# Nanobody loops on a bacterial carrier domain: a residue-by-residue notebook

The surface covered here is a patch of helix and loop on a carrier domain-containing protein from *Bordetella genomosp. 5*. It mixes greasy side chains with several acidic ones and a lysine. Carrier domains typically hold their cargo on a flexible arm attached to a conserved serine. The binder was a nanobody, which reached the patch with its three variable loops (CDRs).

Target sequence: MGAPYRGSSAEAVFFVMSDIPTSDAVRHRIAALLEAEFGISAAALLADTAFTEIDSKFDSLALLEVQFLLEAEYKIEFPTMQPGDVLPVNVSELAAIVLERMQAHG

Starting nanobody: QVQLVETGGGLVQAGGSLRLSCAASGSTFSRYDMGWFRQAPGKEREFVATISFTGLRIYYADSVKGRFTISRDNGKNMVYLQMHSLKPEDTAIYYCAAGRGFGSDDPEDYKYWGQGTQVTVSS

A model of the two together, with the target as the first chain:
């Protein structure tokens, strides 16, 4: 029987922490989440079509709502937006931010 | 499955105020964008206001801007439409709707609808 130490959650957490997702895994999860929540094409998202080209209503406020969803999904905190900040324009750029925040132990 | 019930309609004089409420039950309310639509006799259902699931994105029809305010309370599963400076042209059945999207003014983007509440504005 290979049961962990009485199912200790501490042991499970250390084991899981070695499984940081790849960039591609994060991209696919973001695409699936956005398709489910906003009804937009996961295929277009995975092709890195710019968000505003997929739907012109996908503005900076919509992006803030996406950030709230991803903070909950990945237990991270996005940087506070400042004037002049460059916003992620597609799924790959958004995934890069998510990975950066996960590695910083968010 | 989301069920929506509107309340607060009635008869009001022009220039008056009214607050509509929409109680949601069933599935997770906090994941839906919510909208108000209205339909006057002999006219197509028209967009009034929408509020995103976070409350951050709010849009109004031009005809109601500055007079109507949409809000939501996710803790109580409620959506509200506060109406001020009412005009006879605001007379309609008002419908609460739930869906997904980017604050859509298109009724086809809303999957769940209430039965409506009558608002009548007398001159």
């Amino acid at each position: 029987m290979g049961a962990p130490y009485r199912g200790s959650s501490a042991e499970a957490v250390f084991f899981v922490m070695s499984d940081i997702p790849t960039s591609d895994a994060v991209r696919h999860r973001i695409a699936a989440l956005l398709e489910a929540e906003f009804g937009i094409s996961a295929a277009a998202l995975l092709a890195d079509t710019a968000f505003t080209e997929i739907d012109s209503k996908f503005d900076s406020l919509a992006l803030l709502e996406v950030q709230f969803l991803l903070e909950a999904e990945y237990k991270i905190e996005f940087p506070t937006m400042q004037p002049g900040d460059v916003l992620p324009v597609n799924v790959s750029e958004l995934a890069a931010i998510v990975l950066e925040r996960m590695q910083a132990h968010g | 499955q989301v069920q929506l019930v509107e309340t607060g309609g009635g008869l009001v004089q022009a220039g008056g105020s009214l607050r509509l409420s929409c109680a949601a039950s069933g599935s997770t309310f906090s994941r839906y964008d919510m909208g108000w639509f209205r339909q006057a006799p002999g006219k197509e259902r028209e967009f009034v206001a929408t509020i995103s699931f976070t409350g951050l994105r709010i849009y109004y029809a031009d005809s109601v801007k500055g007079r109507f305010t949409i809000s939501r309370d996710n803790g109580k599963n409620m959506v509200y439409l506060q109406m001020h400076s009412l005009k006879p042209e605001d007379t309609a059945i008002y419908y609460c709707a739930a869906g997904r999207g980017f604050g859509s003014d298109d009724p086809e983007d809303y999957k769940y609808w209430g039965q409506g509440t009558q608002v009548t504005v007398s001159s």

Residues were numbered sequentially along each chain. Structures and outcomes alike were computed, not measured: a model's judgement of each predicted complex, not a binding experiment, decided every result below.

On the target, Phe38, Phe58, Leu61, Ala62, Leu64, Phe68 and Leu69 supplied the greasy ground. Glu37, Asp55, Asp59 and Glu65 supplied negative charge, and Lys57 positive charge. In the starting model, the binder's Arg31 and Arg57 paired with acids, its Ser52 and Thr54 hydrogen-bonded to Glu65, and its Phe102 lay against Phe38 and Phe58.

## Trial 1: L56I + I58L + F102L

This mutant exchanged greasy residues for one another, two in CDR2 and one in CDR3. The set was expected to help, by a plain margin, and was carried forward. Ile56 kept the packing on target Leu64 and added Glu65. Leu102 held Phe38, Asp55, Lys57 and Phe58 but gave up Ile40 and Ala62. Residue 58 had no steady contact before or after. Elsewhere, Arg100 gained a salt bridge with Glu37. Perhaps the smaller Leu102 let CDR3 settle differently, but the three substitutions were not separated.

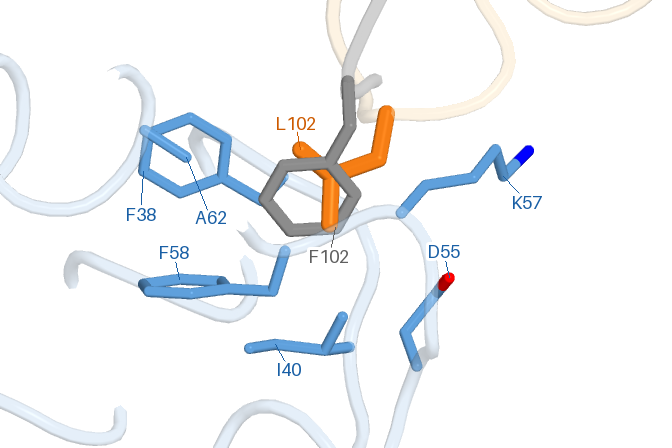
F102L in close-up, with the old side chain gray, the new one orange, and target residues Phe38, Ile40, Asp55, Lys57, Phe58 and Ala62 blue. These views use one predicted model apiece and draw its polar contacts as dashes; only those that persist from model to model count as bonds in the text.

## Trial 2: R31K

Here a CDR1 arginine became lysine, a swap that preserved the positive charge. It was expected to hurt, plainly though not drastically, so the parent sequence stood. Arg31 had formed a salt bridge with target Glu37; Lys31 made no steady contact. Lysine's different reach and shape probably cost it that pairing, even with the charge intact.

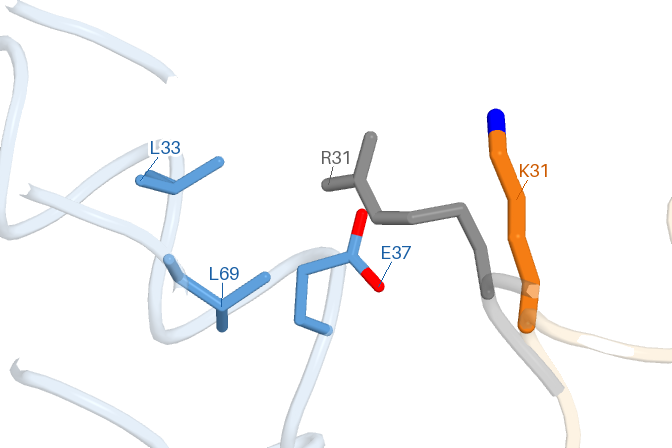
R31K in close-up, with target residues Leu33, Glu37 and Leu69.

## Trial 3: R31S + R57Y + L102Q

One substitution fell in each CDR. Together they were expected to hurt badly, and the parent sequence was kept. Arg31 had paired with Glu37, Arg57 with Glu65 while lying on Leu61 and Ala62, and Leu102 had covered Phe38 and Phe58. The model found no dependable placement for the mutant, so its new contacts could not be read. Losing two positive charges opposite acids probably contributed, but no single change can be blamed.

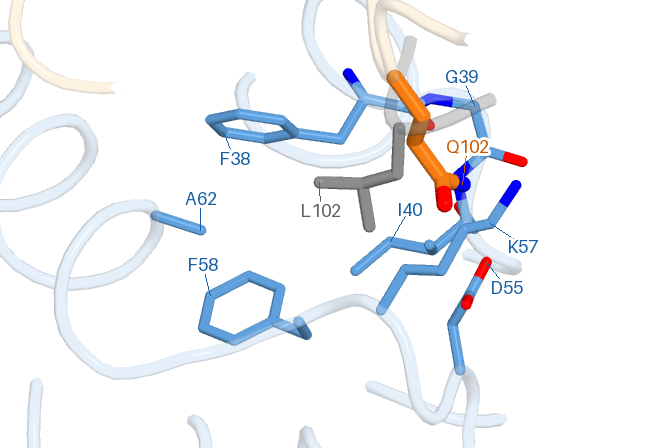
L102Q laid onto the earlier design's pose, with target residues Phe38, Gly39, Ile40, Asp55, Lys57, Phe58 and Ala62.

## Trial 4: R31A + R57K + Y59D

This mutant altered CDR1 once and CDR2 twice. A large loss was expected, and nothing was carried forward. In the parent sequence, Arg31 and Arg57 formed salt bridges with Glu37 and Glu65, while Tyr59 only grazed Asp59. No reliable docking was predicted for the mutant. Asp59 on the binder would have brought a negative charge towards the target's own Asp59, a likely source of repulsion, though the other two changes may share the blame.

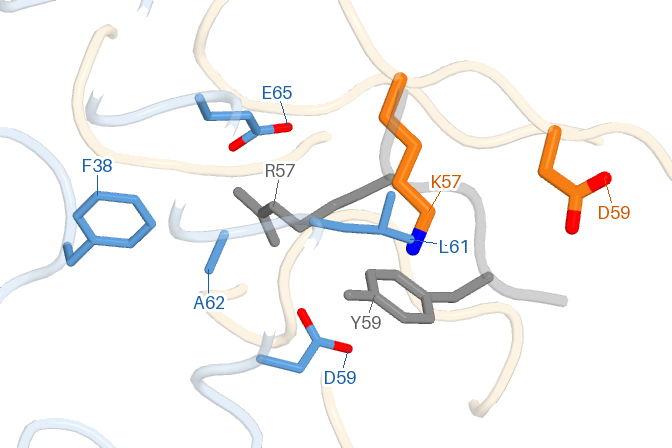
R57K and Y59D in close-up, with target residues Phe38, Asp59, Leu61, Ala62 and Glu65.

## Trial 5: S52N + I56Y

Both substitutions enlarged CDR2 side chains. The pair was expected to hurt severely; the parent sequence remained in place. Ser52 had hydrogen-bonded to target Glu65, and Ile56 had packed on Leu64 and Glu65. With the mutant's position unsettled in the model, neither contact could be followed. The added bulk may have been hard to fit, but the trial could not say at which position.

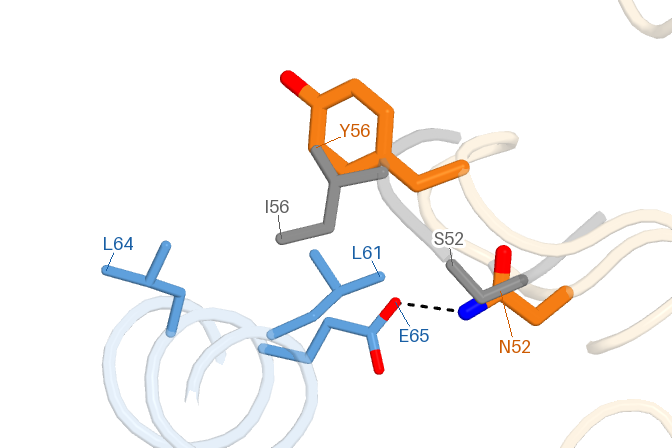
S52N and I56Y in close-up, with target residues Leu61, Leu64 and Glu65.

## Trial 6: G55T + R57K + L102A

Two CDR2 residues and one in CDR3 changed together. The mutant was expected to hurt by a wide margin and was set aside. Gly55 had no steady target contact, Arg57 gripped Glu65, and Leu102 packed on Phe38 and Phe58. The model again lacked a trustworthy arrangement. Alanine offers much less greasy surface than leucine, which may have weakened the CDR3 contact, but the shares of the three edits stayed unknown.

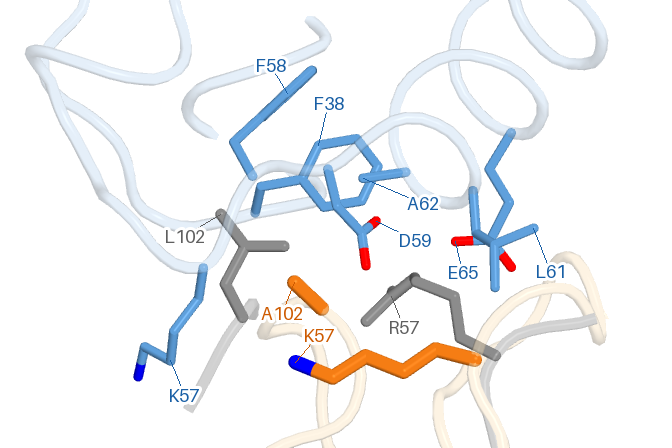
R57K and L102A laid onto the earlier design's pose, with target residues Phe38, Lys57, Phe58, Asp59, Leu61, Ala62 and Glu65.

## Trial 7: G55R

A single CDR2 glycine became arginine. This was expected to hurt heavily, and the parent sequence was retained. Gly55 had made no steady contact, so no direct interaction was lost, and the mutant's binding position was too uncertain to show new ones. A long, charged side chain in place of none probably disturbed the loop or its approach.

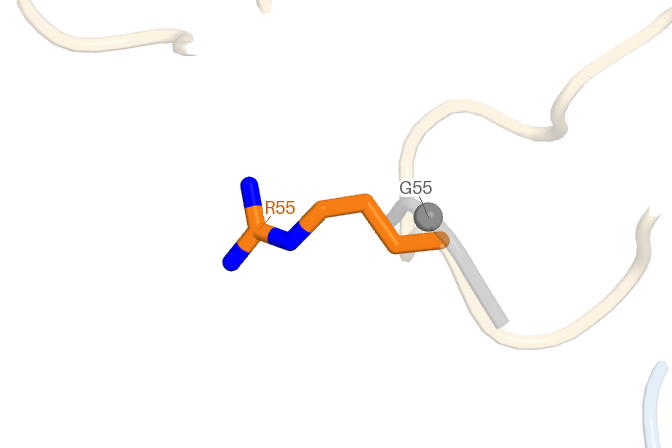
G55R laid onto the earlier design's pose, with no target residue close enough to be drawn.

## Trial 8: S52D + G103S

This mutant combined a new acid in CDR2 with a small polar residue in CDR3. It was expected to hurt greatly, and neither change was kept. Ser52 had hydrogen-bonded to target Glu65; Gly103 had only brushed Lys57. The complex was not predicted reliably. Asp52 would have faced an acid with an acid, so charge repulsion is a reasonable inference, though this trial alone could not separate the two edits.

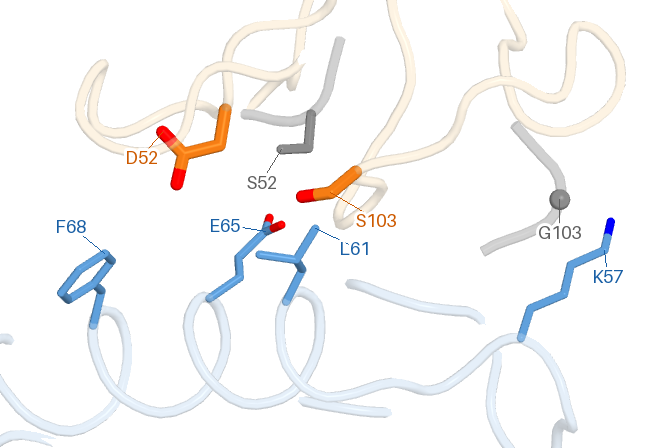
S52D and G103S in close-up, with target residues Lys57, Leu61, Glu65 and Phe68.

## Trial 9: G55A + Y59F + R100K

Three mild substitutions were made, two in CDR2 and one in CDR3. They were expected neither to help nor to hurt appreciably, and the parent sequence stayed. Lys100 kept both the packing and the salt bridge with target Glu37. Ala55 touched nothing steadily, like Gly55, and Phe59 lost only Tyr59's faint contact with Asp59. Preserved size and charge probably explain the even result.

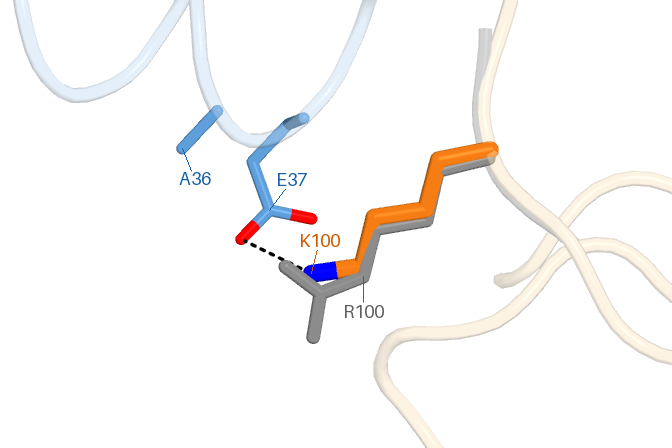
R100K in close-up, with target residues Ala36 and Glu37.

## Trial 10: G103S

The CDR3 glycine was changed alone. It was expected to help, by a large margin, and became part of the parent sequence. Ser103 itself made no steady contact. The visible gains lay in CDR2, where Tyr59 now hydrogen-bonded to target Asp59 and packed on it and Leu61. Serine is less flexible than glycine, so a steadier loop is one possible reason. Since this same change helped alone, S52D becomes the likely culprit in Trial 8.

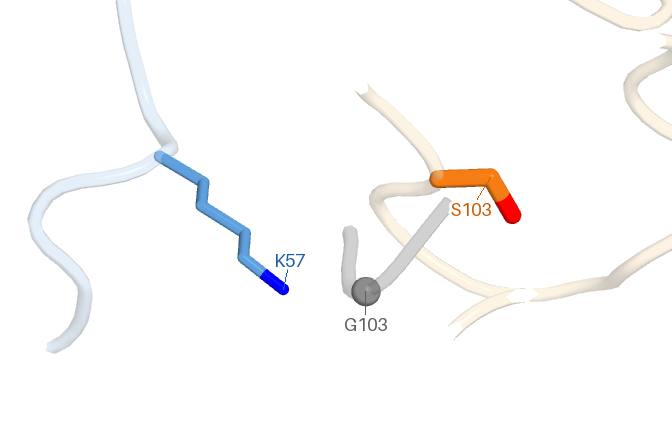
G103S in close-up, with target residue Lys57.

## Trial 11: Y59T

One CDR2 tyrosine became threonine. It was expected to hurt strongly, leaving the parent sequence unchanged. Tyr59's hydrogen bond to Asp59 and its packing on Asp59 and Leu61 all disappeared. Arg57 gained a salt bridge with Asp59 but lost packing on Ala62 and Glu65. Threonine lacks the aromatic ring, which probably explains the lost packing; the new charge pair did not make up for it.

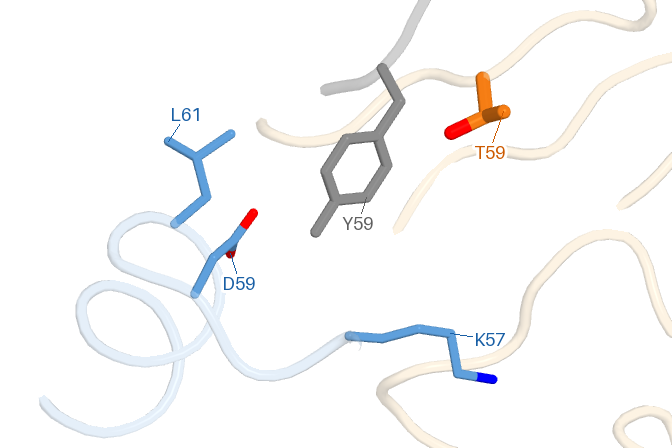
Y59T in close-up, with target residues Lys57, Asp59 and Leu61.

## Trial 12: T54S

This CDR2 substitution removed just one methyl group. Even so, it was expected to hurt by a large margin, and threonine stayed. Ser54 kept the hydrogen bond and packing with target Glu65 but lost Phe68. Tyr59's packing on Asp59 and Leu61 also vanished. The missing methyl likely accounts for the lost contact with Phe68; the size of the penalty is harder to explain.

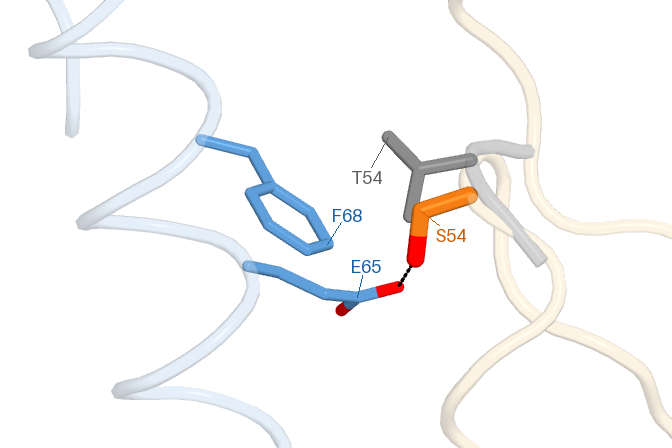
T54S in close-up, with target residues Glu65 and Phe68.

## Trial 13: Y59F + R100F + L102R

One CDR2 and two CDR3 residues changed. The combination was expected to hurt severely and was not adopted. Tyr59 had bonded to Asp59, Arg100 had paired with Glu37, and Leu102 had covered Phe38 and Phe58. The mutant had no well-defined predicted position. Arg102 would have set a charge against greasy ground, a plausible problem, but the edits were not isolated.

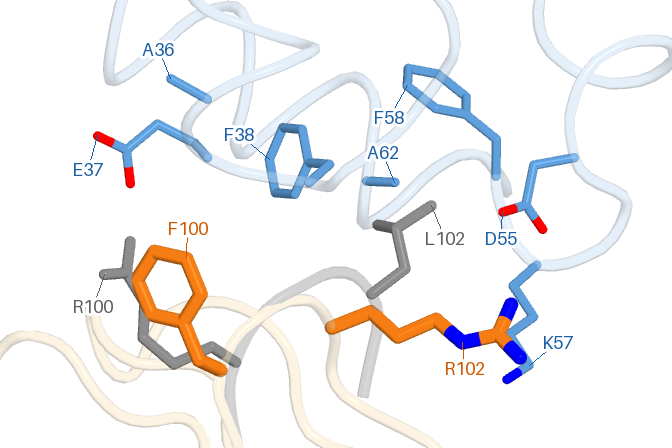
R100F and L102R laid onto the earlier design's pose, with target residues Ala36, Glu37, Phe38, Asp55, Lys57, Phe58 and Ala62.

## Trial 14: P107A

A CDR3 proline became alanine. The change was expected to hurt greatly, and proline was retained. Neither residue touched the target steadily, yet Tyr59 lost its packing on Asp59 and Leu61. Proline stiffens a chain, so a looser CDR3 may be responsible; the contacts alone do not settle it.

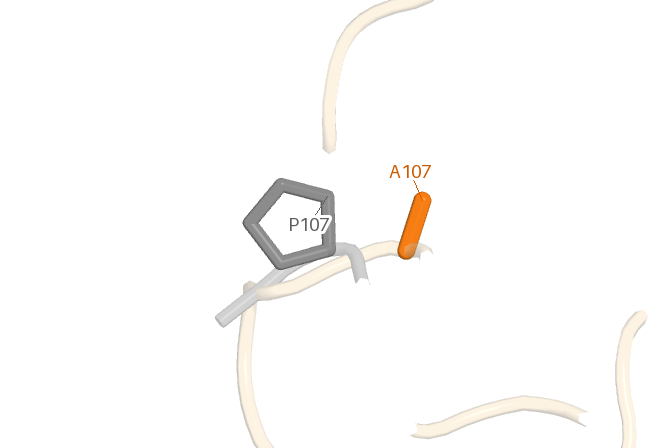
P107A in close-up, with no target residue close enough to be drawn.

## Trial 15: R31K + D105T

This mutant paired a CDR1 change with one in CDR3. It was expected to help, plainly, and was carried forward. In this parent sequence Arg31 barely met Glu37 and Asp105 had no steady contact, so little was at stake directly. Neither replacement made a steady contact. Leu102 gained a backbone-to-backbone hydrogen bond with Phe38, but the contacts do not show which edit mattered.

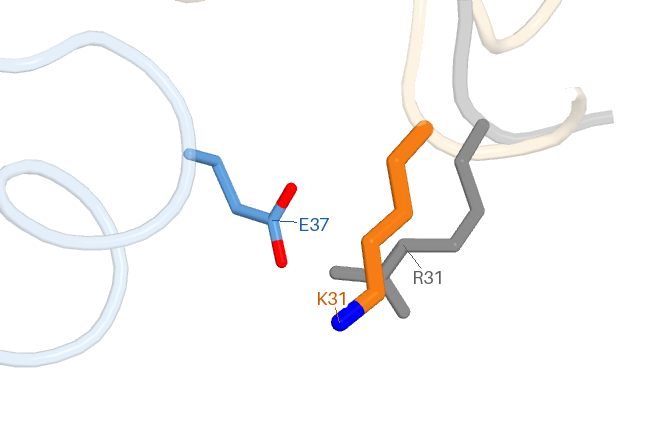
R31K in close-up, with target residue Glu37.

## Trial 16: R57L + Y59L + G101Y

Two CDR2 residues became leucine and a CDR3 glycine became tyrosine. A large loss was expected, and the parent sequence held. Arg57 had formed a salt bridge with Glu65, Tyr59 a hydrogen bond with Asp59, and Gly101 had skimmed Glu37, Phe38 and Gly39. The mutant could not be placed with assurance. Leucine cannot replace arginine's charge, a probable part of the loss, but the edits acted together.

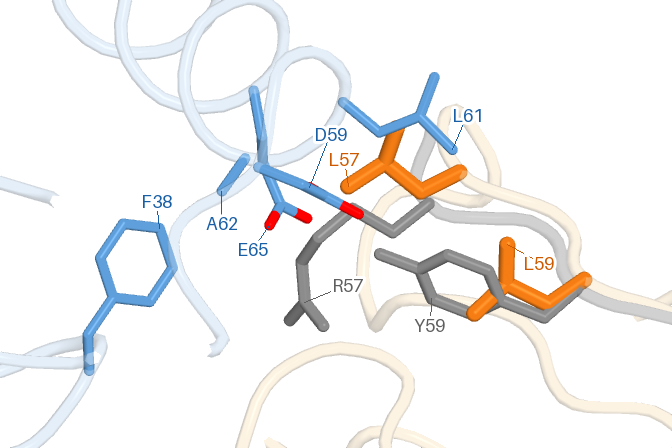
R57L and Y59L laid onto the earlier design's pose, with target residues Phe38, Asp59, Leu61, Ala62 and Glu65.

## Trial 17: T54K

The CDR2 threonine became lysine. It was expected to hurt heavily, and the parent sequence was unchanged. Packing on target Glu65 persisted, and a hydrogen bond to it now came from the binder's backbone, but contact with Phe68 was lost. Despite its positive charge, Lys54 formed no salt bridge with Glu65. The long, charged chain probably suited greasy Phe68 poorly.

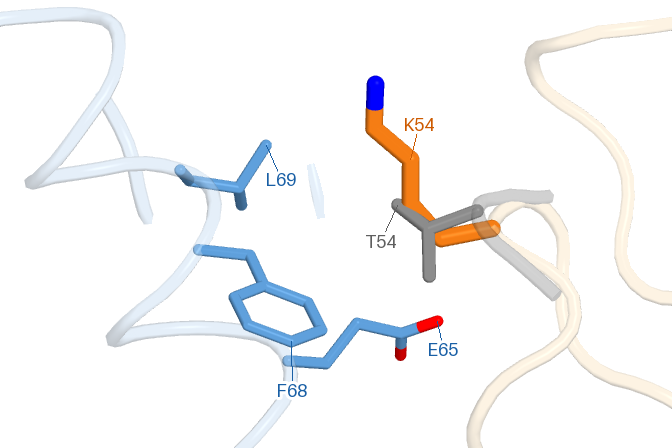
T54K in close-up, with target residues Glu65, Phe68 and Leu69.

## What this target wants from a binder

The best sequence overall was the Trial 15 mutant, predicted to be far better than the starting design.

Final nanobody: QVQLVETGGGLVQAGGSLRLSCAASGSTFSKYDMGWFRQAPGKEREFVATISFTGIRLYYADSVKGRFTISRDNGKNMVYLQMHSLKPEDTAIYYCAAGRGLSSTDPEDYKYWGQGTQVTVSS

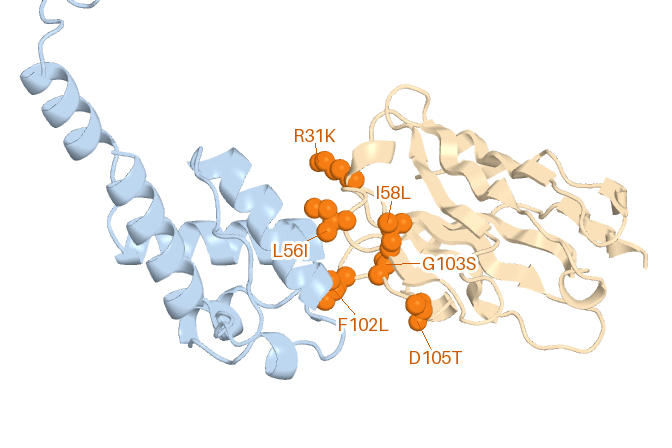
The whole final complex, with the target pale blue, the binder pale orange, and side chains that differ from the start as orange spheres.

The predictions favor a CDR2 that meets both Glu65 and its greasy neighbors. Thr54 was the clearest case: serine and lysine each lost Phe68 and were expected to hurt. At position 52, small, uncharged serine is favored, and an acid there is best avoided. Ile56 suited Leu64, Glu65 and Phe68; tyrosine failed only alongside S52N, so that warning is weaker. Arg57 paired with Glu65, and every mutant replacing it fared badly, but always with other edits.

Tyr59 is favored for its ring and its hydrogen bond to Asp59. Phenylalanine was tolerated within a neutral set when Tyr59 did little, whereas threonine alone was expected to hurt once those contacts had formed. Position 55 favors something small: arginine was expected to hurt, while alanine sat in the neutral set.

In CDR3, leucine at 102 suited Phe38 and Phe58; polar, charged or smaller replacements failed, though only in combinations. A positive charge at 100 is a sensible match for Glu37. Ser103 and Pro107 mattered without steady contacts of their own, so loop shape deserves care. Lysine at 31 depended on context: it was expected to hurt alone in an earlier parent sequence, then to help alongside D105T in a later one.